# Mutational analysis of a minibinder against thyroglobulin

The target was a type-1 domain of human thyroglobulin.

Target sequence: LSFCQLQKQQILLSGYINSTDTSYLPQCQDSGDYAPVQCDVQQVQCWCVDAEGMEVYGTRQLGRPKRC

Starting binder sequence: SARAAILAIAINAFQGLVQAVRSLSEEEARRIFPEIRRGLLDFVRRNYSDEDVRFLEEQMDIIRRQFERMIRRRFGN

In silico complex, binder last:
């Protein structure tokens, strides 16, 4: 179990998932690493993350960034 | 639930360390991680059951592995 998968598990256990555009569930690759682009549940905002899943400053935007 | 709360506290504490590591040496980061682990375990021992302490111990193993990966990436082990 990776840290990305652990964070995802925590959110699901909390029952926090709802339909608002501010809800976030981490997207993990098959390897268990964070996907380099993260989006909120409704994909209104997206941002780049580092290997620990921390938002890279200045990358949060409407829609998916073209490059991380 | 107790498990959800405990896990959230552990993840939040680790994410704070991840932020702080940007301005720490490897030695400082390696000194701080076990202090965070001990503090979390002490907190859960005081406020939750023995079963919840064991749950945190298991999750801290996952968090420890991520910490080691981060240190290797940042400092070149």
């Amino acid at each position: 179990l990776s840290f990305c998968q652990l964070q995802k598990q925590q959110i699901l256990l909390s029952g926090y998932i709802n339909s608002t555009d501010t809800s976030y569930l981490p997207q993990c690759q098959d390897s268990g690493d964070y996907a380099p682009v993260q989006c909120d549940v409704q994909q209104v905002q997206c941002w780049c993350v580092d290997a620990e899943g921390m938002e890279v400053y200045g990358t949060r935007q409407l829609g998916r960034p073209k490059r991380c | 639930s107790a498990r959800a709360a405990i896990l959230a506290i552990a993840i939040n504490a680790f994410q704070g360390l991840v932020q702080a590591v940007r301005s720490l040496s490897e030695e400082e980061a390696r000194r701080i991680f076990p202090e965070i682990r001990r503090g979390l375990l002490d907190f859960v021992r005081r406020n939750y059951s023995d079963e919840d302490v064991r749950f945190l111990e298991e999750q801290m193993d996952i968090i420890r592995r991520q910490f080691e990966r981060m240190i290797r990436r940042r400092f070149g082990n």

All structures and binding outcomes described here were predicted by computation rather than measured.

## 1. Gln19→Arg

In simulations of the complex, the Gln19→Arg variant bound slightly more favorably than the starting binder. Gln19, on the binder's first helix, had rested against target Met54, whereas the arginine only grazed it, so the contacts did not explain the gain. This variant became the working design.

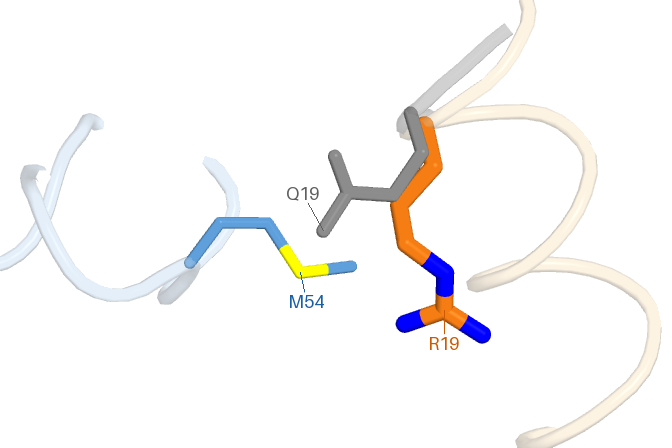
Gln19→Arg beside target Met54, with the old side chain in gray, the new one in orange and the target in blue. Each close-up shows one of several predicted models, with close polar atoms joined by dashes; the text goes by what most predictions agree on, which may be fewer bonds.

## 2. Gln66→Asn

Per the model, Gln66→Asn probably lowered affinity. Gln66, on the binder's third helix, had lain against target Phe3 and hydrogen-bonded to the backbone of target Ala51. The shorter asparagine bonded instead to the target backbone at Leu1 and Phe3, suggesting that it could no longer span the gap between Phe3 and the Ala51 loop. Glutamine was retained.

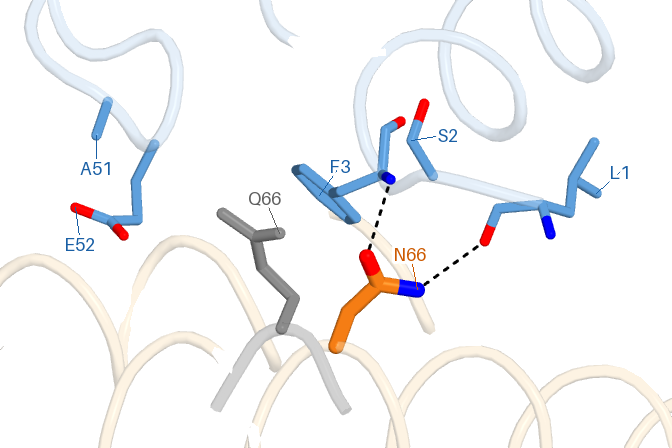
Gln66→Asn with target Leu1, Ser2, Phe3, Ala51 and Glu52.

## 3. Gln15→Arg and Gln66→Ala

Given Gln15→Arg and Gln66→Ala, the binder was expected to bind about as well as the working design. Arg15, on the first helix, kept the contact with target Met54 and also reached target Phe3. Ala66 still touched Phe3, but its methyl group could not hydrogen-bond to target Ala51. The gain and loss may have offset each other, and neither mutation was kept.

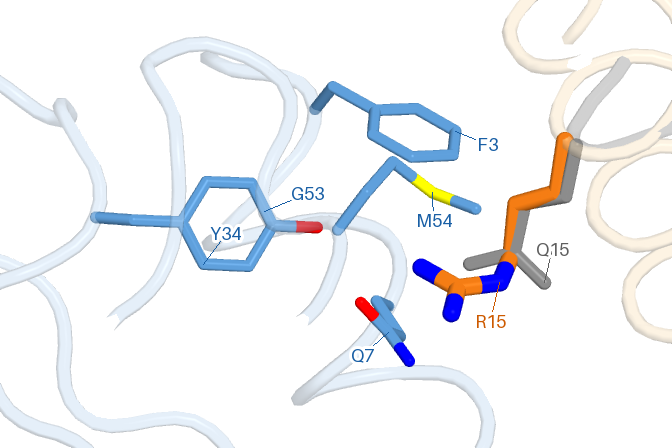
Gln15→Arg with target Phe3, Gln7, Tyr34, Gly53 and Met54.

## 4. Ser25→Thr

After Ser25→Thr, the predicted affinity was about the same. This position lay in a binder loop where neither residue made lasting contact with the target, so an extra methyl group presumably had little to act on. The working design was unchanged.

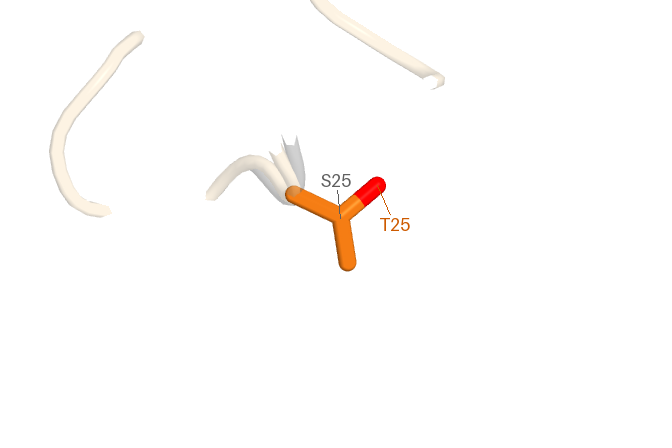
Ser25→Thr, with no target residue near enough to be drawn.

## 5. Gln15→Arg, Leu41→Phe and Gln66→Ala

In simulations, the variant combining Gln15→Arg, Leu41→Phe and Gln66→Ala bound about as favorably as the working design. Binder Arg15 again reached target Phe3 and Met54, while Ala66 gave up the bond to target Ala51. Position 41, on the binder's second helix, had no steady target contact with either side chain, and comparison with variant 3 suggested that the ring added little. The variant was set aside.

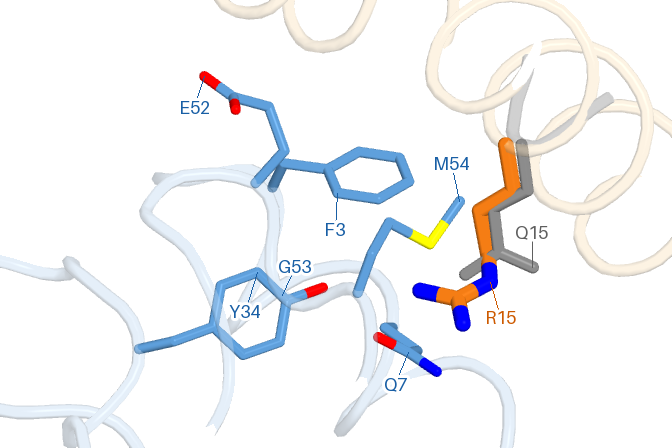
Gln15→Arg among target residues including Phe3, Glu52 and Met54.

## 6. Ile11→Val, Gln15→Arg and Phe33→Tyr

According to the model, Ile11→Val, Gln15→Arg and Phe33→Tyr together probably reduced affinity. On the binder's first helix, Val11 preserved isoleucine's contacts with target Phe3, Leu6, Gln7 and Gln10, and Arg15 added Phe3. Position 33, on the second helix, stayed off the interface. Elsewhere, binder Ile62 lost contact with target Leu6, and binder Arg69 lost its salt bridge to target Asp33. These losses may have mattered, but no single mutation could be blamed, and none was kept.

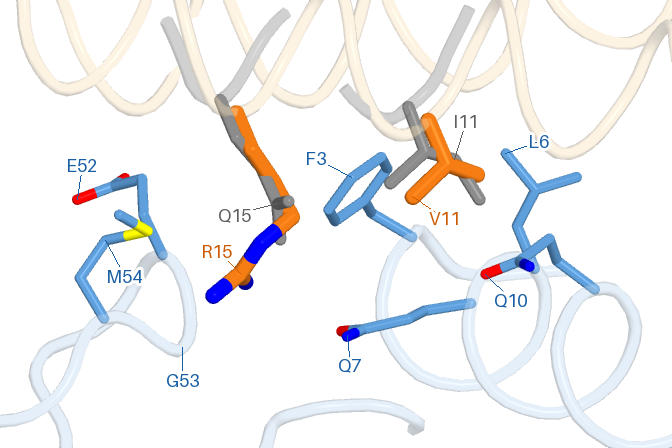
Ile11→Val and Gln15→Arg with target residues including Phe3, Leu6, Gln7, Gln10 and Met54.

## 7. Gln15→Arg, Pro34→Arg and Gln66→Ala

With Gln15→Arg, Pro34→Arg and Gln66→Ala, the binder was predicted to bind worse, and the variant was discarded. Arg15 and Ala66 made the same contacts as in variant 3, which pointed to Pro34→Arg as the costly addition. Neither residue at position 34 steadily touched the target. The proline may have helped shape the binder's second helix, although the contacts did not establish this.

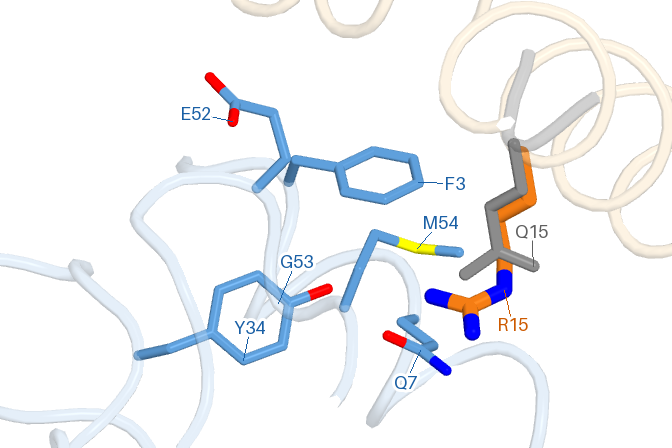
Gln15→Arg near target Phe3, Gln7, Tyr34, Glu52, Gly53 and Met54.

## 8. Gln66→Ala and Arg69→Lys

After Gln66→Ala and Arg69→Lys, the computed affinity was essentially unchanged. Ala66 again kept target Phe3 and lost the bond to target Ala51. One turn along the third helix, lysine reproduced arginine's salt bridge with target Asp33, suggesting that either positive side chain could serve. Neither mutation was carried forward.

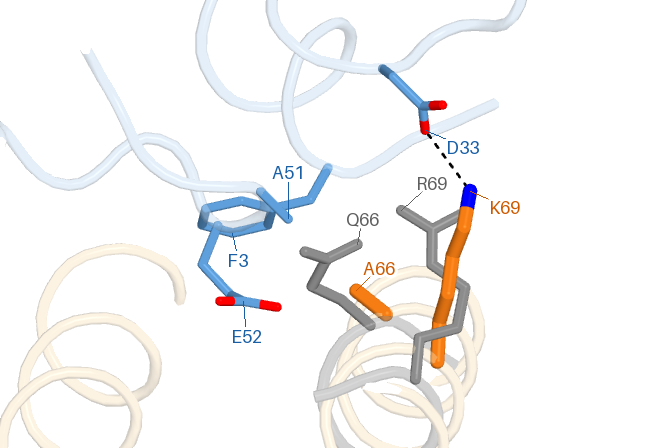
Gln66→Ala and Arg69→Lys with target Phe3, Asp33, Ala51 and Glu52.

## 9. Ala8→Pro and Arg19→Gln

In simulations, the variant with Ala8→Pro and Arg19→Gln bound far less favorably than the working design and was rejected. Binder Ala8 had sat against target Gln10, but the mutated binder could not be placed reliably on the target. Since Arg19→Gln merely undid a slight gain, the proline was the likely cause. Lacking a backbone amide hydrogen, it may have distorted the first helix where it met the target.

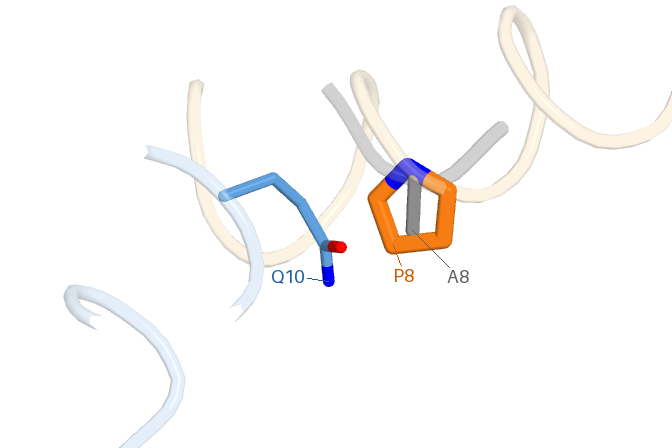
Ala8→Pro with target Gln10.

## 10. Ile11→Val and Glu68→Arg

Per the model, Ile11→Val with Glu68→Arg probably did little to affinity. Valine retained the contacts with target Phe3, Leu6, Gln7 and Gln10, so a smaller branched side chain appeared sufficient. Position 68, on the binder's third helix, made no stable target contact with either charge. The working design stood.

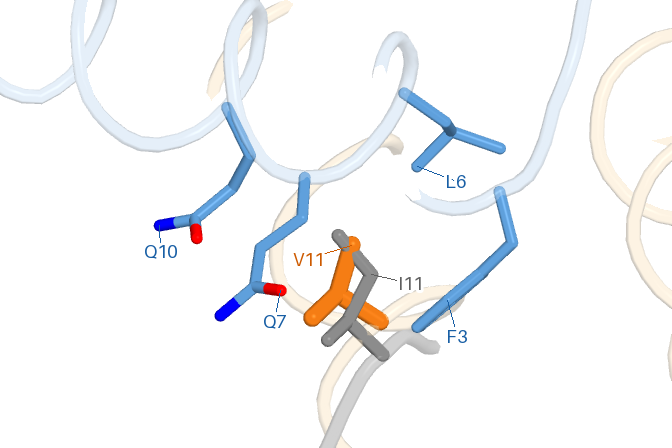
Ile11→Val with target Phe3, Leu6, Gln7 and Gln10.

## 11. Ala8→Thr, Pro34→Glu and Gln66→Ala

Given Ala8→Thr, Pro34→Glu and Gln66→Ala, the binder was expected to bind worse. Thr8 stayed against target Gln10 and added a hydrogen bond to it, Ala66 lost the bond to target Ala51, and position 34 remained outside the interface. As in variant 7, the decline accompanied removal of binder Pro34, hinting at an indirect structural cost, though that mutation was not isolated here. The variant was dropped.

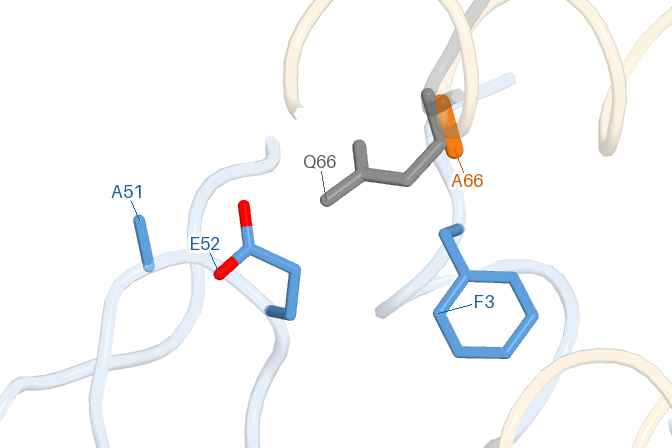
Gln66→Ala with target Phe3, Ala51 and Glu52.

## 12. Ala4→Ile and Gln59→Glu

After Ala4→Ile and Gln59→Glu, the predicted affinity was lower. Ile4, early in the first helix, touched target Leu13 and Ser14 as alanine had. On the third helix, Gln59 had leaned on target Leu6, which Glu59 scarcely reached, and binder Ile63 also lost that leucine. A charge beside this nonpolar residue may have been unfavorable, but the added bulk at position 4 could also have contributed. Neither mutation was retained.

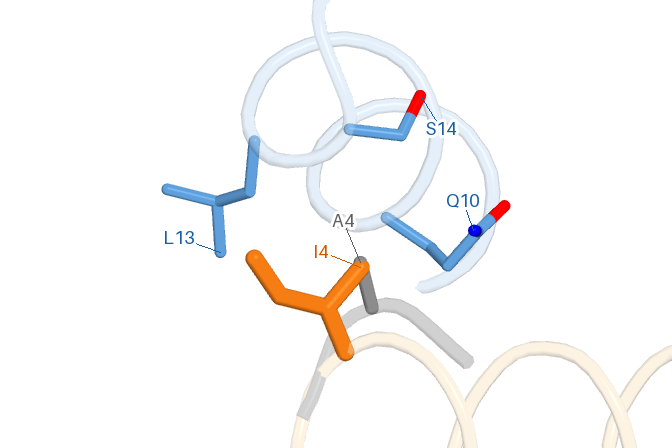
Ala4→Ile with target Gln10, Leu13 and Ser14.

## 13. Ala8→Thr, Arg64→Glu and Gln66→Ala

In the simulated complex, the variant with Ala8→Thr, Arg64→Glu and Gln66→Ala bound about as favorably as the working design. Thr8 replaced alanine's simple contact with target Gln10 by a hydrogen bond, Ala66 lacked the bond to target Ala51, and third-helix position 64 had no steady target partner before or after. Although not adopted, this variant shared Thr8 and Ala66 with variant 11 and so strengthened the case against Pro34→Glu.

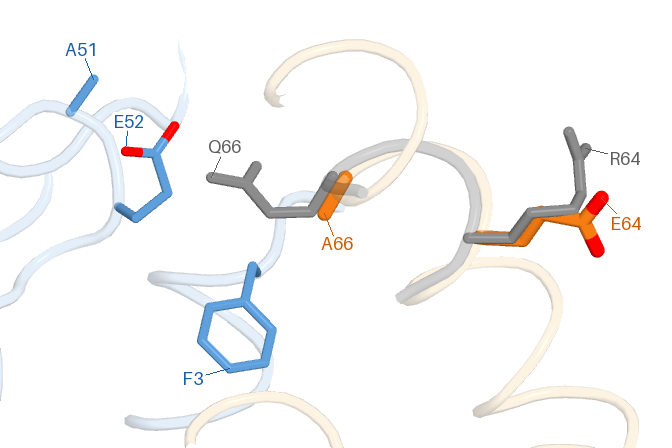
Gln66→Ala and Arg64→Glu with target Phe3, Ala51 and Glu52.

## 14. Asp50→Pro and Gln66→Ala

The model indicated that Asp50→Pro and Gln66→Ala probably left affinity about the same. Ala66 once more held target Phe3 without bonding to Ala51. Binder position 50 formed no lasting target contact with either residue and lay near the start of the third helix, where proline is generally easier to accommodate than in mid-helix. Neither mutation was kept.

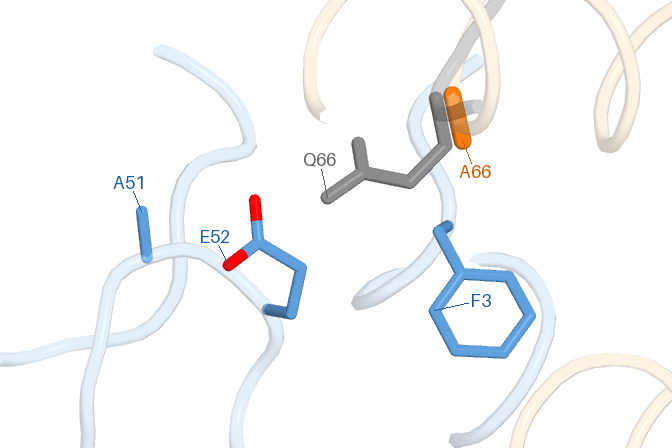
Gln66→Ala beside target Phe3, Ala51 and Glu52.

## 15. Ile11→Val, Gln59→Ala and Ile62→Pro

With Ile11→Val, Gln59→Ala and Ile62→Pro, the binder was predicted to bind better, and this variant became the working design. Val11 kept target Phe3 and Gln7 but released Leu6 and Gln10, while binder Leu7 gained target Gln9. On the third helix, Ala59 still met target Leu6, and Pro62 retained isoleucine's contacts with target Leu1, Ser2 and Leu6. A small nonpolar residue at position 59 may have suited Leu6 better than glutamine did, but the three contributions could not be separated.

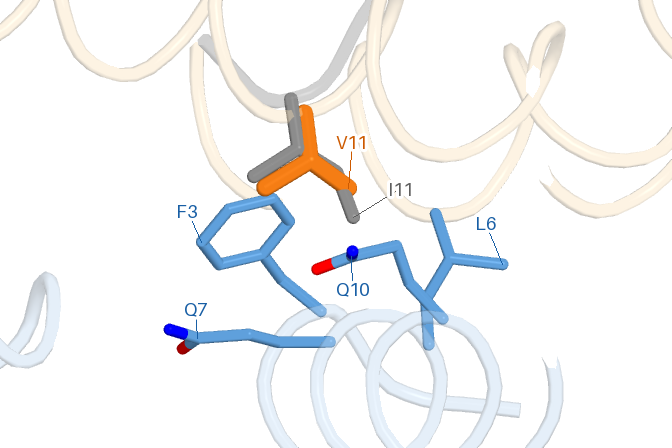
Ile11→Val among target Phe3, Leu6, Gln7 and Gln10.

## 16. Gly16→Asn and Pro62→Ile

After Gly16→Asn and Pro62→Ile, the computed affinity was higher, and both mutations entered the working design. The contacts offered no explanation: first-helix position 16 remained off the interface, and the restored Ile62 met target Leu1, Ser2 and Leu6 as proline had. Glycine and proline both tend to destabilize helices, so replacing either may have steadied the binder.

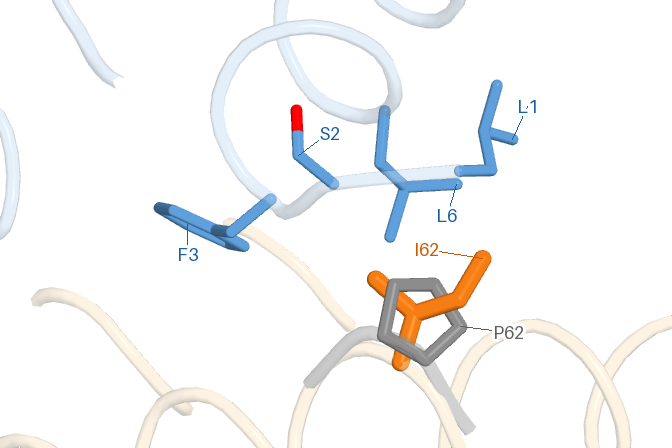
Pro62→Ile with target Leu1, Ser2, Phe3 and Leu6.

## 17. Ile62→Tyr

In simulations, the Ile62→Tyr variant bound far less favorably than the working design. Isoleucine had fitted against target Leu1, Ser2 and Leu6, whereas tyrosine yielded no trustworthy arrangement of the complex. Since both isoleucine and proline had been accommodated, the aromatic ring was plausibly too large for this site. Isoleucine was retained.

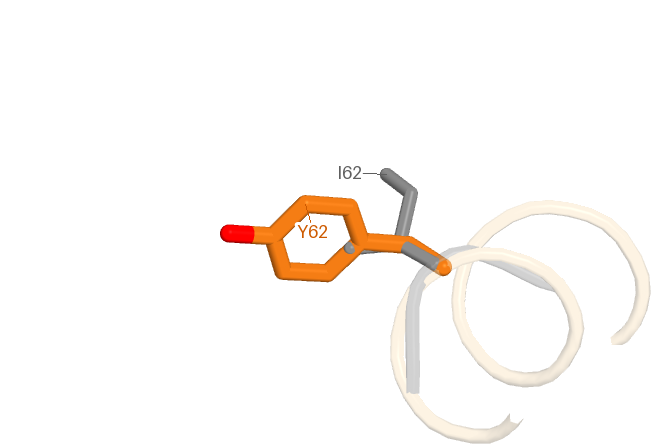
Ile62→Tyr, with the old binder overlaid on the new pose and no target residue near enough to be drawn.

## 18. Ser25→Thr and Glu27→Asp

Per the model, Ser25→Thr and Glu27→Asp probably made little difference to affinity. Both were conservative exchanges, in the binder's loop and second helix respectively, and neither position steadily engaged the target before or after. They were not adopted.

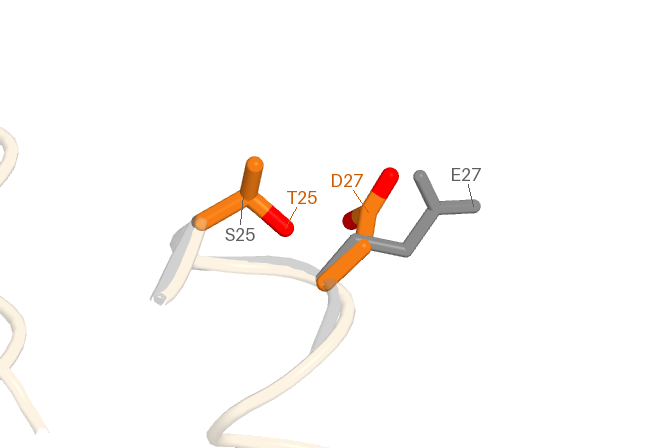
Ser25→Thr and Glu27→Asp, with no target residue close enough to show.

## The final design and the target's preferences

The best design was variant 16, which was predicted to bind far better than the starting binder. It carried Ile11→Val, Gly16→Asn, Gln19→Arg and Gln59→Ala, and its interface was modelled with confidence.

Final binder sequence: SARAAILAIAVNAFQNLVRAVRSLSEEEARRIFPEIRRGLLDFVRRNYSDEDVRFLEEAMDIIRRQFERMIRRRFGN

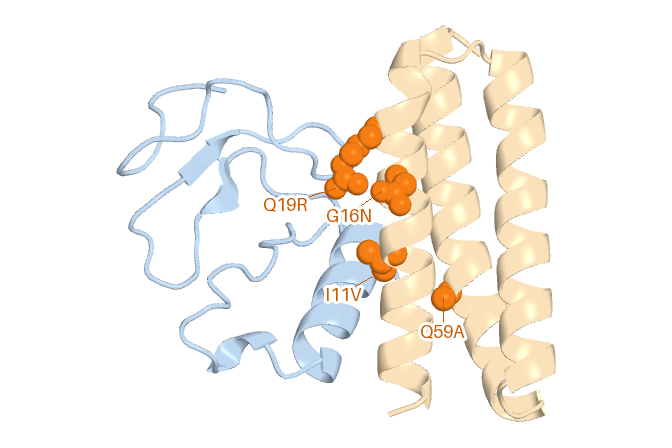
The final complex, with the target in pale blue, the binder in pale orange and side chains that differ from the start as orange spheres.

The predictions favored a largely nonpolar face, formed by the binder's first and third helices, against the target's N-terminal helix. Binder Val11, Phe14 and Ile63 gathered around target Phe3, and binder Leu7, Ala59, Ile62 and Ile63 around target Leu6. The binder's small Ala4 and Ala8 met target Leu13 and Gln10, while its Val18 and Arg19 covered target Met54.

Along the target's loops, the favored design offered positive charges and hydrogen bonds. Binder Arg69 and Arg73 paired with target Asp33 and Glu52, binder Arg65 bonded to the backbone of target Leu1, and binder Gln66 bonded to target Glu52 and the Ala51 backbone. Lysine appeared acceptable at position 69, as did alanine at 66, so the latter's hydrogen bonds seemed dispensable.

The predictions disfavored proline at binder position 8, tyrosine at 62, asparagine at 66, and the pairing of a bulkier residue at 4 with an acidic one at 59. They also favored keeping Pro34, even though it made no steady contact with the target.